The surface covered by this binder, on a DUF3885 domain-containing protein, ran across strands bearing aromatic side chains and out to charged and hydrophobic groups on neighbouring loops and helices.

The target sequence was: MSKMLRHELQSYFDKVYPYSKINTEYTLGGQVHIRFELGEGKSNGTIERVEQSTERALTIFNDTFNDPFNEIFVLIYDDPAENFFSNASSEYLYKQFPAEAFEKFYNQFEIVNTRFFETDENGNEVVKKDNVKIIIGQLPVKNINAKNILNGIANLEMGFCPGVDQMIFFFDPLTDRAFQMYDDRGCFVWSNKADNIRDIYVKRNDWIVECHRPEIDGYFR

The starting design, a helical minibinder of 90 residues, was: MKIEELKKELNKFVQYLLKRLVEEMKEDDLDEEELDILILERMSSFWDEIESYESLLSLEEFMRFWAFYHRIRRKFRREIKKVFKELKKK

Co-folded model of the target and the binder:
């Protein structure tokens, strides 16, 4: 079952996001991206920042996945080891899905070995490998407690409980829209075509990150 | 600047912070709460480094770099907690 969803998701990527590879989360992306500012104007470590970040993220999530009956892919990258943040919960993310979906997701995972470069004390490059647990699901948008997931992401580095320390990506194969909140600072929305997300670009224009606005505007001219 | 060069600089910075935190843990008999505070303080320095990278990257480069940053952040905290447990064993 998880091998079937992995094949389905990678086949979808091959058609729509041809440079994206499931095993290497840093290759995930599209041809048109919007980056949104979430915590703007609110101080680090405050409830006000987490509340605004959650509210903005949820607003954009709902803009992105605006049909509650569409079945979207959920792609989770998790650490197979114990949780490393005192305010994070290894289980909280999975509780935001229906109980049957959680049991299916959690029991059907893959551990992949990924490569990256580190520098030792002497300045020499050392190739390191790290294990990453990959969990893939597909379910209707309405069955996902997005608010709690996004709040957990916002909580993590702000020191509030519960924190979500997993990376999670959402893909709607019917609309070719993707969403990822990376922390309290921001989120991305992307697609293979500007027209697929032009409505979000227009509606949420005031939240676009200013340092990338020229590039983002360029997609929609 | 190439994204691969920035990844290397981030790794160097993370290794430097790890070394500094290990020295501080050896000098001070920290409990877990004190360690969490110290980690938070050092993450502020980490953020200053990251902000300098933001303006050097295109949007697509930033997306890929930020995924890498989150991977490195997790490894950094894992190593710190491992060293802390080892030091408490004496």
């Amino acid at each position: 079952m998880s091998k079937m969803l992995r094949h389905e998701l990678q086949s979808y990527f091959d058609k729509v996001y041809p440079y994206s590879k499931i095993n290497t989360e840093y290759t995930l992306g599209g041809q048109v991206h919007i980056r949104f500012e979430l915590g703007e104007g609110k101080s680090n470590g405050t409830i006000e920042r987490v509340e605004q970040s959650t509210e903005r993220a949820l607003t954009i999530f709902n803009d992105t996945f605006n049909d509650p009956f569409n079945e979207i892919f959920v792609l989770i990258y998790d650490d197979p080891a114990e949780n490393f943040f005192s305010n994070a919960s290894s289980e909280y993310l999975y509780k935001q899905f229906p109980a049957e979906a959680f049991e299916k997701f959690y029991n059907q995972f893959e551990i992949v070995n990924t490569r990256f470069f580190e520098t030792d004390e002497n300045g020499n490059e050392v190739v390191k490998k790290d294990n990453v647990k990959i969990i893939i699901g597909q379910l209707p948008v309405k069955n996902i407690n997005a608010k709690n997931i996004l709040n957990g992401i916002a909580n993590l580095e702000m020191g509030f409980c519960p924190g979500v320390d997993q990376m999670i990506f959402f893909f709607d194969p019917l609309t070719d829209r993707a969403f990822q909140m990376y922390d309290d600072r921001g989120c991305f929305v992307w697609s293979n075509k500007a027209d697929n997300i032009r409505d979000i670009y227009v509606k949420r224009n005031d939240w676009i990150v200013e340092c990338h606005r020229p590039e983002i505007d360029g997609y929609f001219r | 600047m190439k994204i691969e060069e920035l990844k290397k600089e981030l790794n160097k910075f993370v290794q430097y912070l790890l070394k500094r935190l290990v020295e501080e843990m050896k000098e001070d008999d920290l409990d877990e709460e004190e360690l969490d505070i110290l980690i938070l303080e050092r993450m502020s320095s980490f953020w200053d480094e990251i902000e300098s990278y933001e303006s050097l990257l295109s949007l697509e480069e930033f997306m890929r770099f930020w995924a890498f940053y989150h991977r490195i952040r997790r490894k950094f905290r894992r190593e710190i907690k491992k060293v802390f447990k080892e030091l408490k064993k004496k």

Every structure and every effect on binding was computed, not measured. Each round began from the reference, the best design so far, and its changes were carried forward only if they improved on it.

## Round 1: Along helix 3

With Trp66Phe, Arg74Gln, Arg77Glu and Lys85Gln, the binder was expected to bind less tightly. Phe66 still rested on target Tyr182, but position 74 traded its salt bridge with target Asp79 for a hydrogen bond to the Asp165 backbone. Removing positive charge may have suited this acidic patch poorly.

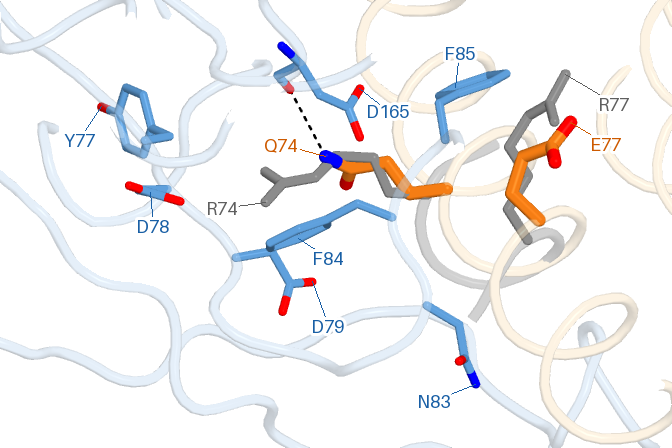
Arg74Gln and Arg77Glu near target Asp79, Phe85 and Asp165, with old side chains gray, new ones orange and target residues blue. In every panel, a dashed line is a polar contact in that particular model; some don't hold up in repeat predictions, and the text doesn't count them.

## Round 2: Over the strands

If the binder took on Phe62Leu, Met63Gln and Arg77Lys, its engagement was predicted to be preserved. The smaller Leu62 lost target Tyr182 and His212, and Gln63 lost His33, while Lys77 reached target Phe84. Losses and gains perhaps balanced.

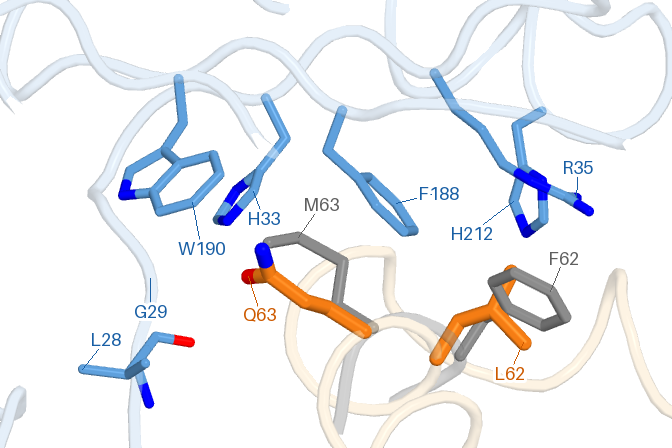
Met63Gln and Phe62Leu near target His33, Arg35 and Phe188.

## Round 3: Tryptophans

Were the binder to adopt Trp47Arg, Ser58Thr and Phe62Trp, the predicted result would be essentially unchanged binding. Arg47 formed salt bridges with target Glu157 and Asp184 but sat near the positive Arg49 and Arg185. Trp62 kept only target His212, possibly offsetting any gain.

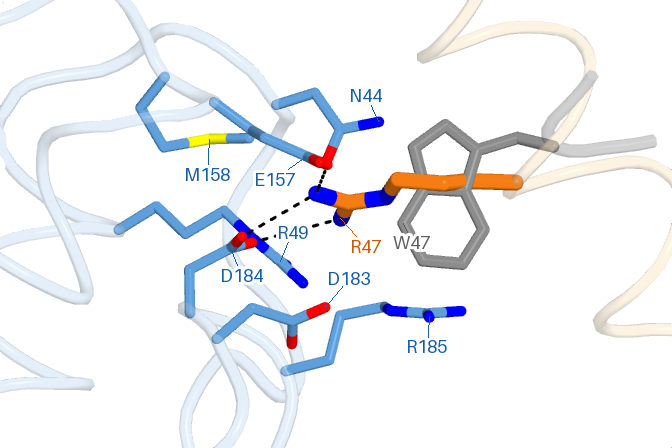
Trp47Arg among target Arg49, Glu157, Asp184 and Arg185.

## Round 4: A ring at 59

Together, Lys12Val, Leu59Tyr, Tyr69Phe and Lys75Leu disfavored predicted binding. Tyr59 touched more of the target than leucine had, hydrogen bonding to its backbone from His33 to Arg35. However, Leu75 gave up a salt bridge with target Glu118, and binder Met63 left target Trp190.

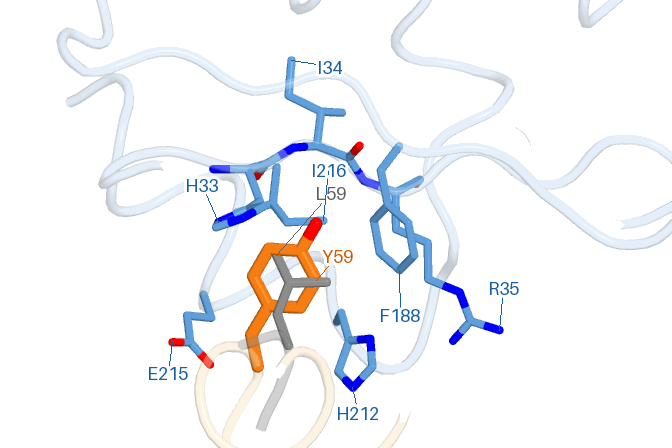
Leu59Tyr near target His33, Ile34 and Arg35.

## Round 5: Lysines

With Asn11Lys, Arg74Lys and Arg77Lys, the binder was expected to hold less tightly. Lys74 lay against target Glu82 instead of pairing with Asp79, so keeping the charge did not keep the salt bridge.

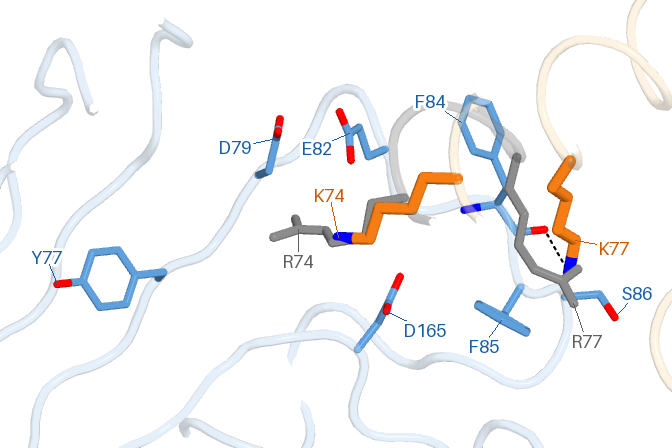
Arg74Lys and Arg77Lys near target Asp79, Glu82 and Phe85.

## Round 6: Two leucines and an arginine

If the binder took on Leu40Tyr, Leu59Arg and Arg77Gly, its engagement was predicted to be severely impaired. No reliable arrangement of the complex emerged, so contacts could not explain this. A charge in Leu59's largely hydrophobic site, or a helix-loosening glycine, may have contributed.

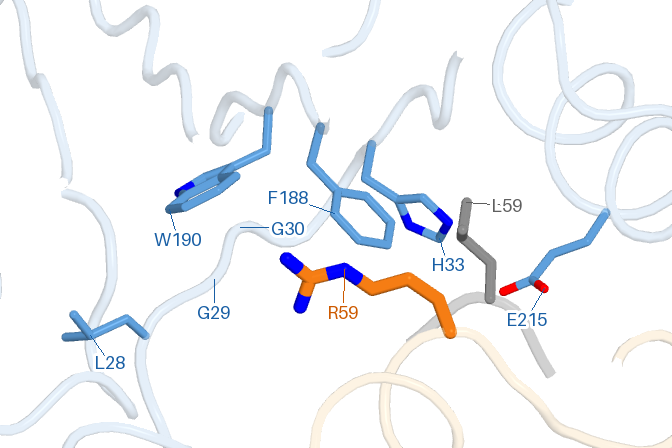
Leu59Arg with target His33, Phe188 and Trp190.

## Round 7: Positions 44, 47 and 74

Adopting Ser44Phe, Trp47Arg and Arg74Lys brought a large predicted improvement in binding, and this design became the reference. Where serine had made no lasting contact, Phe44 on helix 2 covered target Asn44, Gly45 and Met158. Arg47 paired with target Glu157 and Asp184 and hydrogen bonded to Asn44, while Lys74 settled against target Asp165.

The latter two changes had appeared before in rounds without a gain. That suggested a role for the new ring, perhaps together with Arg47, but no variant isolated it.

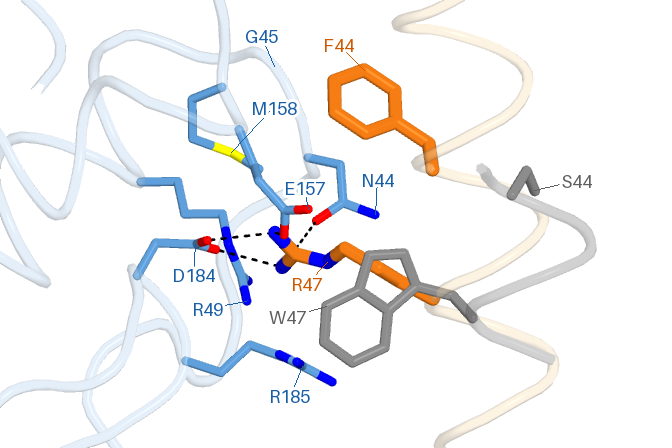
Trp47Arg and Ser44Phe near target Asn44, Glu157, Met158 and Asp184.

## Round 8: Amides

Leu40Asn, Arg47Asn and Arg77Gln within the binding region strongly disfavored predicted binding. Short, neutral Asn47 could not keep arginine's salt bridges, and Asn40 lost leucine's hold on target Met158 and Gly159. Binder Phe44 also slipped off target Asn44 and Gly45, suggesting that helix 2 had loosened.

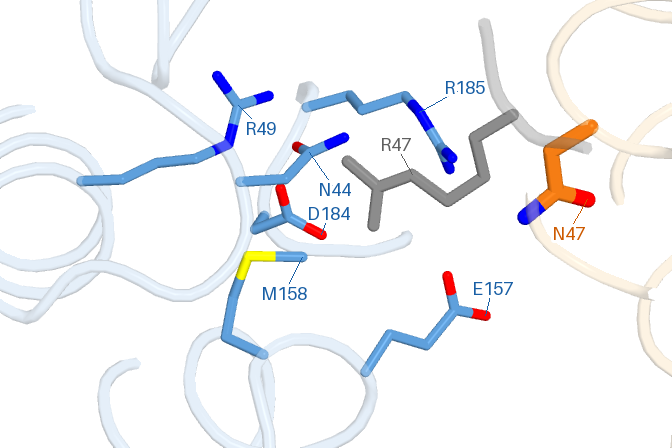
Arg47Asn near target Glu157, Asp184 and Arg185.

## Round 9: Aliphatic side chains and a serine

With Val14Ala, Leu59Ile, Arg77Leu and Lys81Ser, the binder was expected to bind more tightly, and all four changes entered the reference. Ile59 retained most of leucine's partners, including target Phe188 and Ile216. Leu77 let go of target Phe84 and Phe85, but little Ser81, unlike the lysine before it, met target Asn83 and hydrogen bonded to the target's Phe84 backbone. Binder Ile39 also reached target Phe85, so that loop may have fitted better.

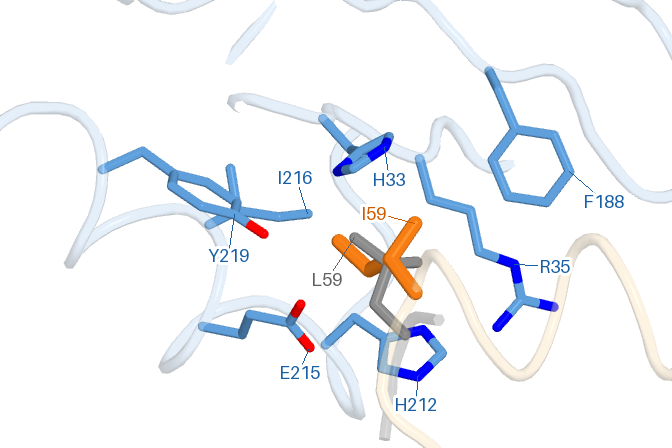
Leu59Ile near target His33, Phe188 and Ile216.

## Round 10: Charged positions

If the binder took on Glu32Asn, Arg64Lys, Arg71Met and Arg78Lys, its modelled engagement was preserved. Met71 lost a salt bridge with target Asp79 and a hydrogen bond to Tyr26, yet still lay against Tyr26 and Phe116. Nonpolar contact may have sufficed there.

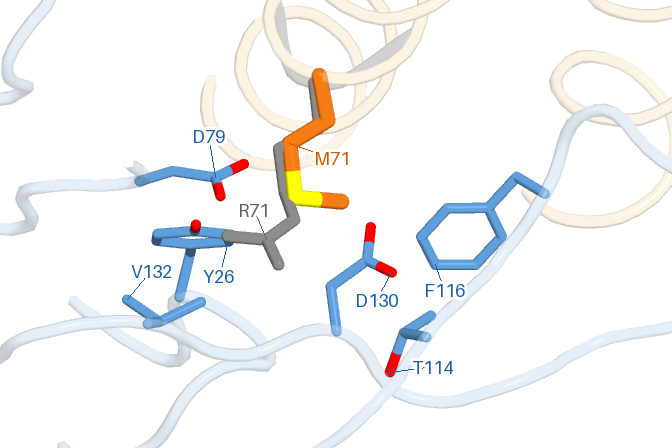
Arg71Met near target Tyr26, Asp79 and Phe116.

## Round 11: The middle of helix 3

Were the binder to adopt Trp66Leu, Phe68Tyr, Arg73Leu and Lys75Arg, the predicted result would be weaker binding. Leu66 lacked tryptophan's hydrogen bond to target Asp183, and Leu73 could not pair with target Glu157. Arg75 gained a salt bridge to target Asp130, though beside the positive Lys128.

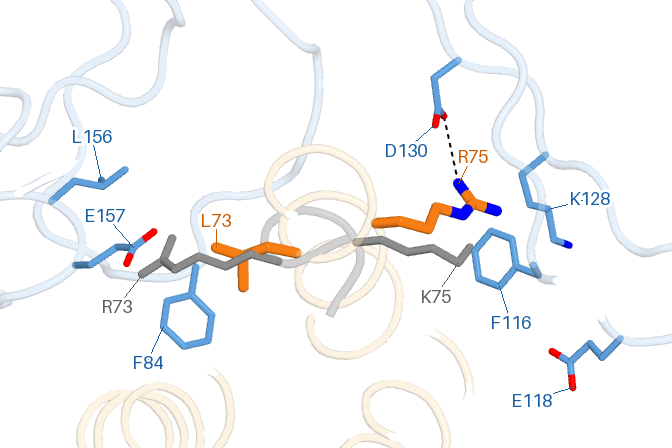
Lys75Arg and Arg73Leu near target Lys128, Asp130 and Glu157.

## Round 12: Side-chain shapes

Together, Phe44Ile, Ile59Met, Arg73His and Leu77Trp strongly disfavored computed binding. Ile44 lost the whole patch that the flat ring had covered, and His73 held target Glu157 by a hydrogen bond in place of a salt bridge. Met59 reached further, to target Ile34 and Tyr219, apparently without compensating.

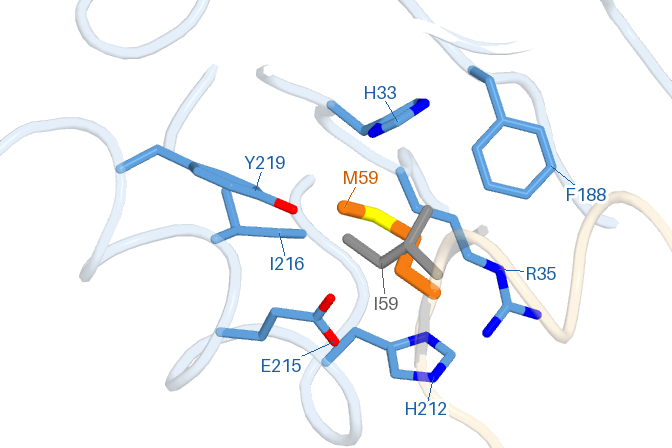
Ile59Met near target His33, Phe188 and Tyr219.

## Round 13: Leucines and phenylalanines

With Asp36Leu, Phe62Leu, Met63Phe and Trp66Phe, the binder was expected to bind less tightly. Phe63 added contact with target Gly29 and Phe169, but Leu62 left Tyr182 and Phe188. Phe66, having no ring nitrogen, lost the hydrogen bond to target Asp183.

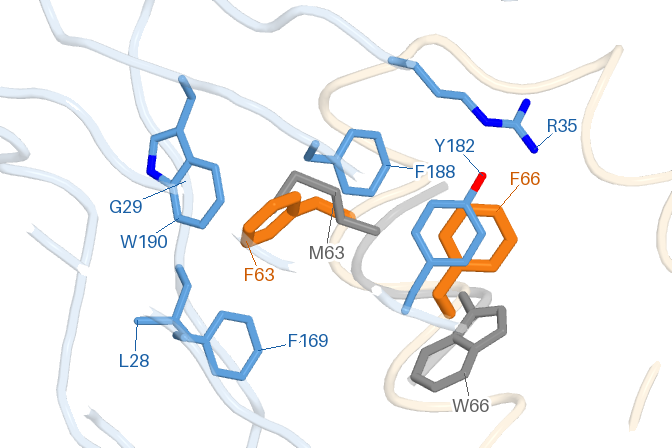
Met63Phe and Trp66Phe near target Phe169, Tyr182 and Phe188.

## Round 14: Toward the chain ends

If the binder took on Lys12Glu, Ile80Val and Phe84Tyr, its engagement was predicted to hold steady. Position 12 had no stable target partner, and Val80 and Tyr84 both stayed on target Phe85, which probably made these changes tolerable.

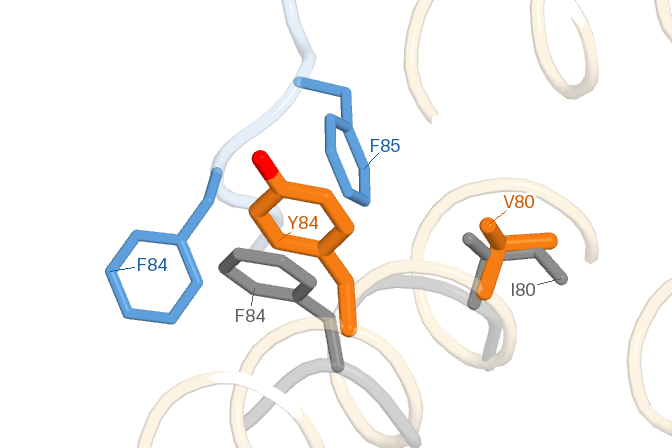
Binder changes Phe84Tyr and Ile80Val beside the target's Phe84 and Phe85.

## Round 15: Charge across the helices

Adopting Lys7Ala, Arg47Leu, Leu77Phe and Phe84Glu brought a large predicted loss of binding. Leu47 kept a backbone hydrogen bond to target Arg185 but lost the salt bridges to Glu157 and Asp184. Binder Glu84, a charged group replacing a ring, left target Phe85 and only grazed target Phe84.

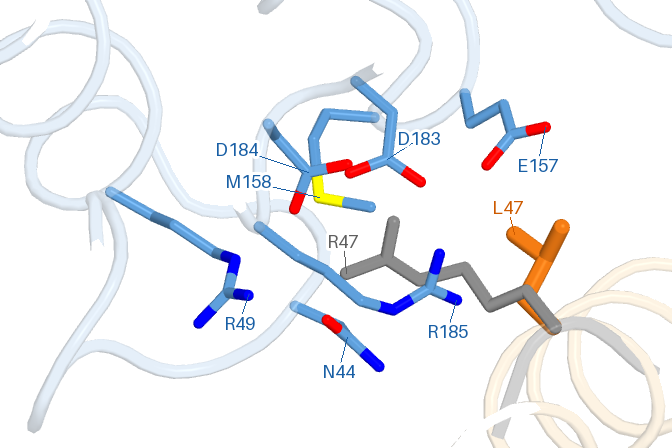
Arg47Leu near target Glu157, Asp184 and Arg185.

## Round 16: Facing the target's loops

Together, Gln15Leu, Arg64Lys, Phe68Trp and Ile80Asp strongly disfavored predicted binding. The bulkier Trp68 lost target Phe116, and Asp80 lost target Phe85, plausibly because a carboxylate suited that nonpolar ring poorly. The whole binder also shifted, which blurred the cause.

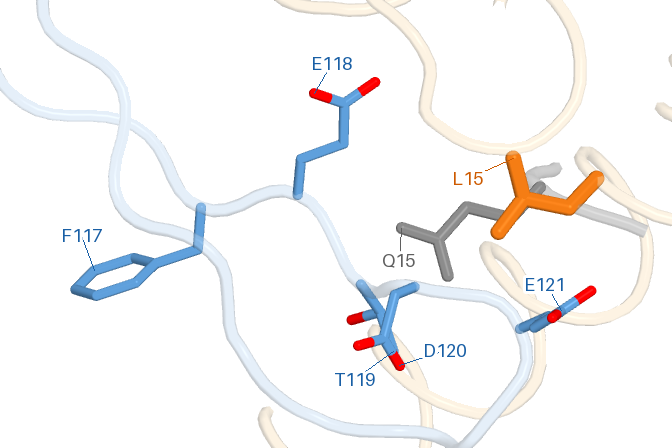
Gln15Leu near target Phe117, Thr119 and Glu121.

## What the predictions favored

The best design came from round 9 and was predicted to bind far better than the start. It carried Val14Ala, Ser44Phe, Trp47Arg, Leu59Ile, Arg74Lys, Arg77Leu and Lys81Ser.

Its sequence was: MKIEELKKELNKFAQYLLKRLVEEMKEDDLDEEELDILILERMFSFRDEIESYESLLSIEEFMRFWAFYHRIRKKFLREISKVFKELKKK

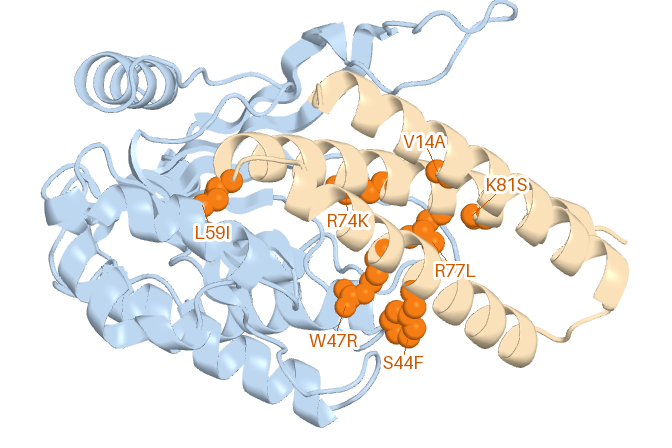
The final complex, with the target pale blue, the binder pale orange and side chains that differ from the start as orange spheres.

Because changes always came in groups, each preference remained an inference. On binder helix 2, the predictions favored an aromatic ring at 44, over target Gly45 and Met158, together with arginine at 47 to reach target Glu157 and Asp184.

On helix 3, they favored a compact, branched hydrophobic residue at 59, tryptophan at 66 against target Tyr182 and Asp183, and arginine at 73 for target Glu157. Around the target's Phe84 and Phe85, they favored nonpolar or aromatic side chains at binder positions 80 and 84, with a small hydrogen-bonding one at 81. Positions 62 and 71 appeared more forgiving.

The predictions argued against short, neutral side chains at 47, longer or bulkier ones at 59, smaller ones at 66, and acids facing the target's loop phenylalanines.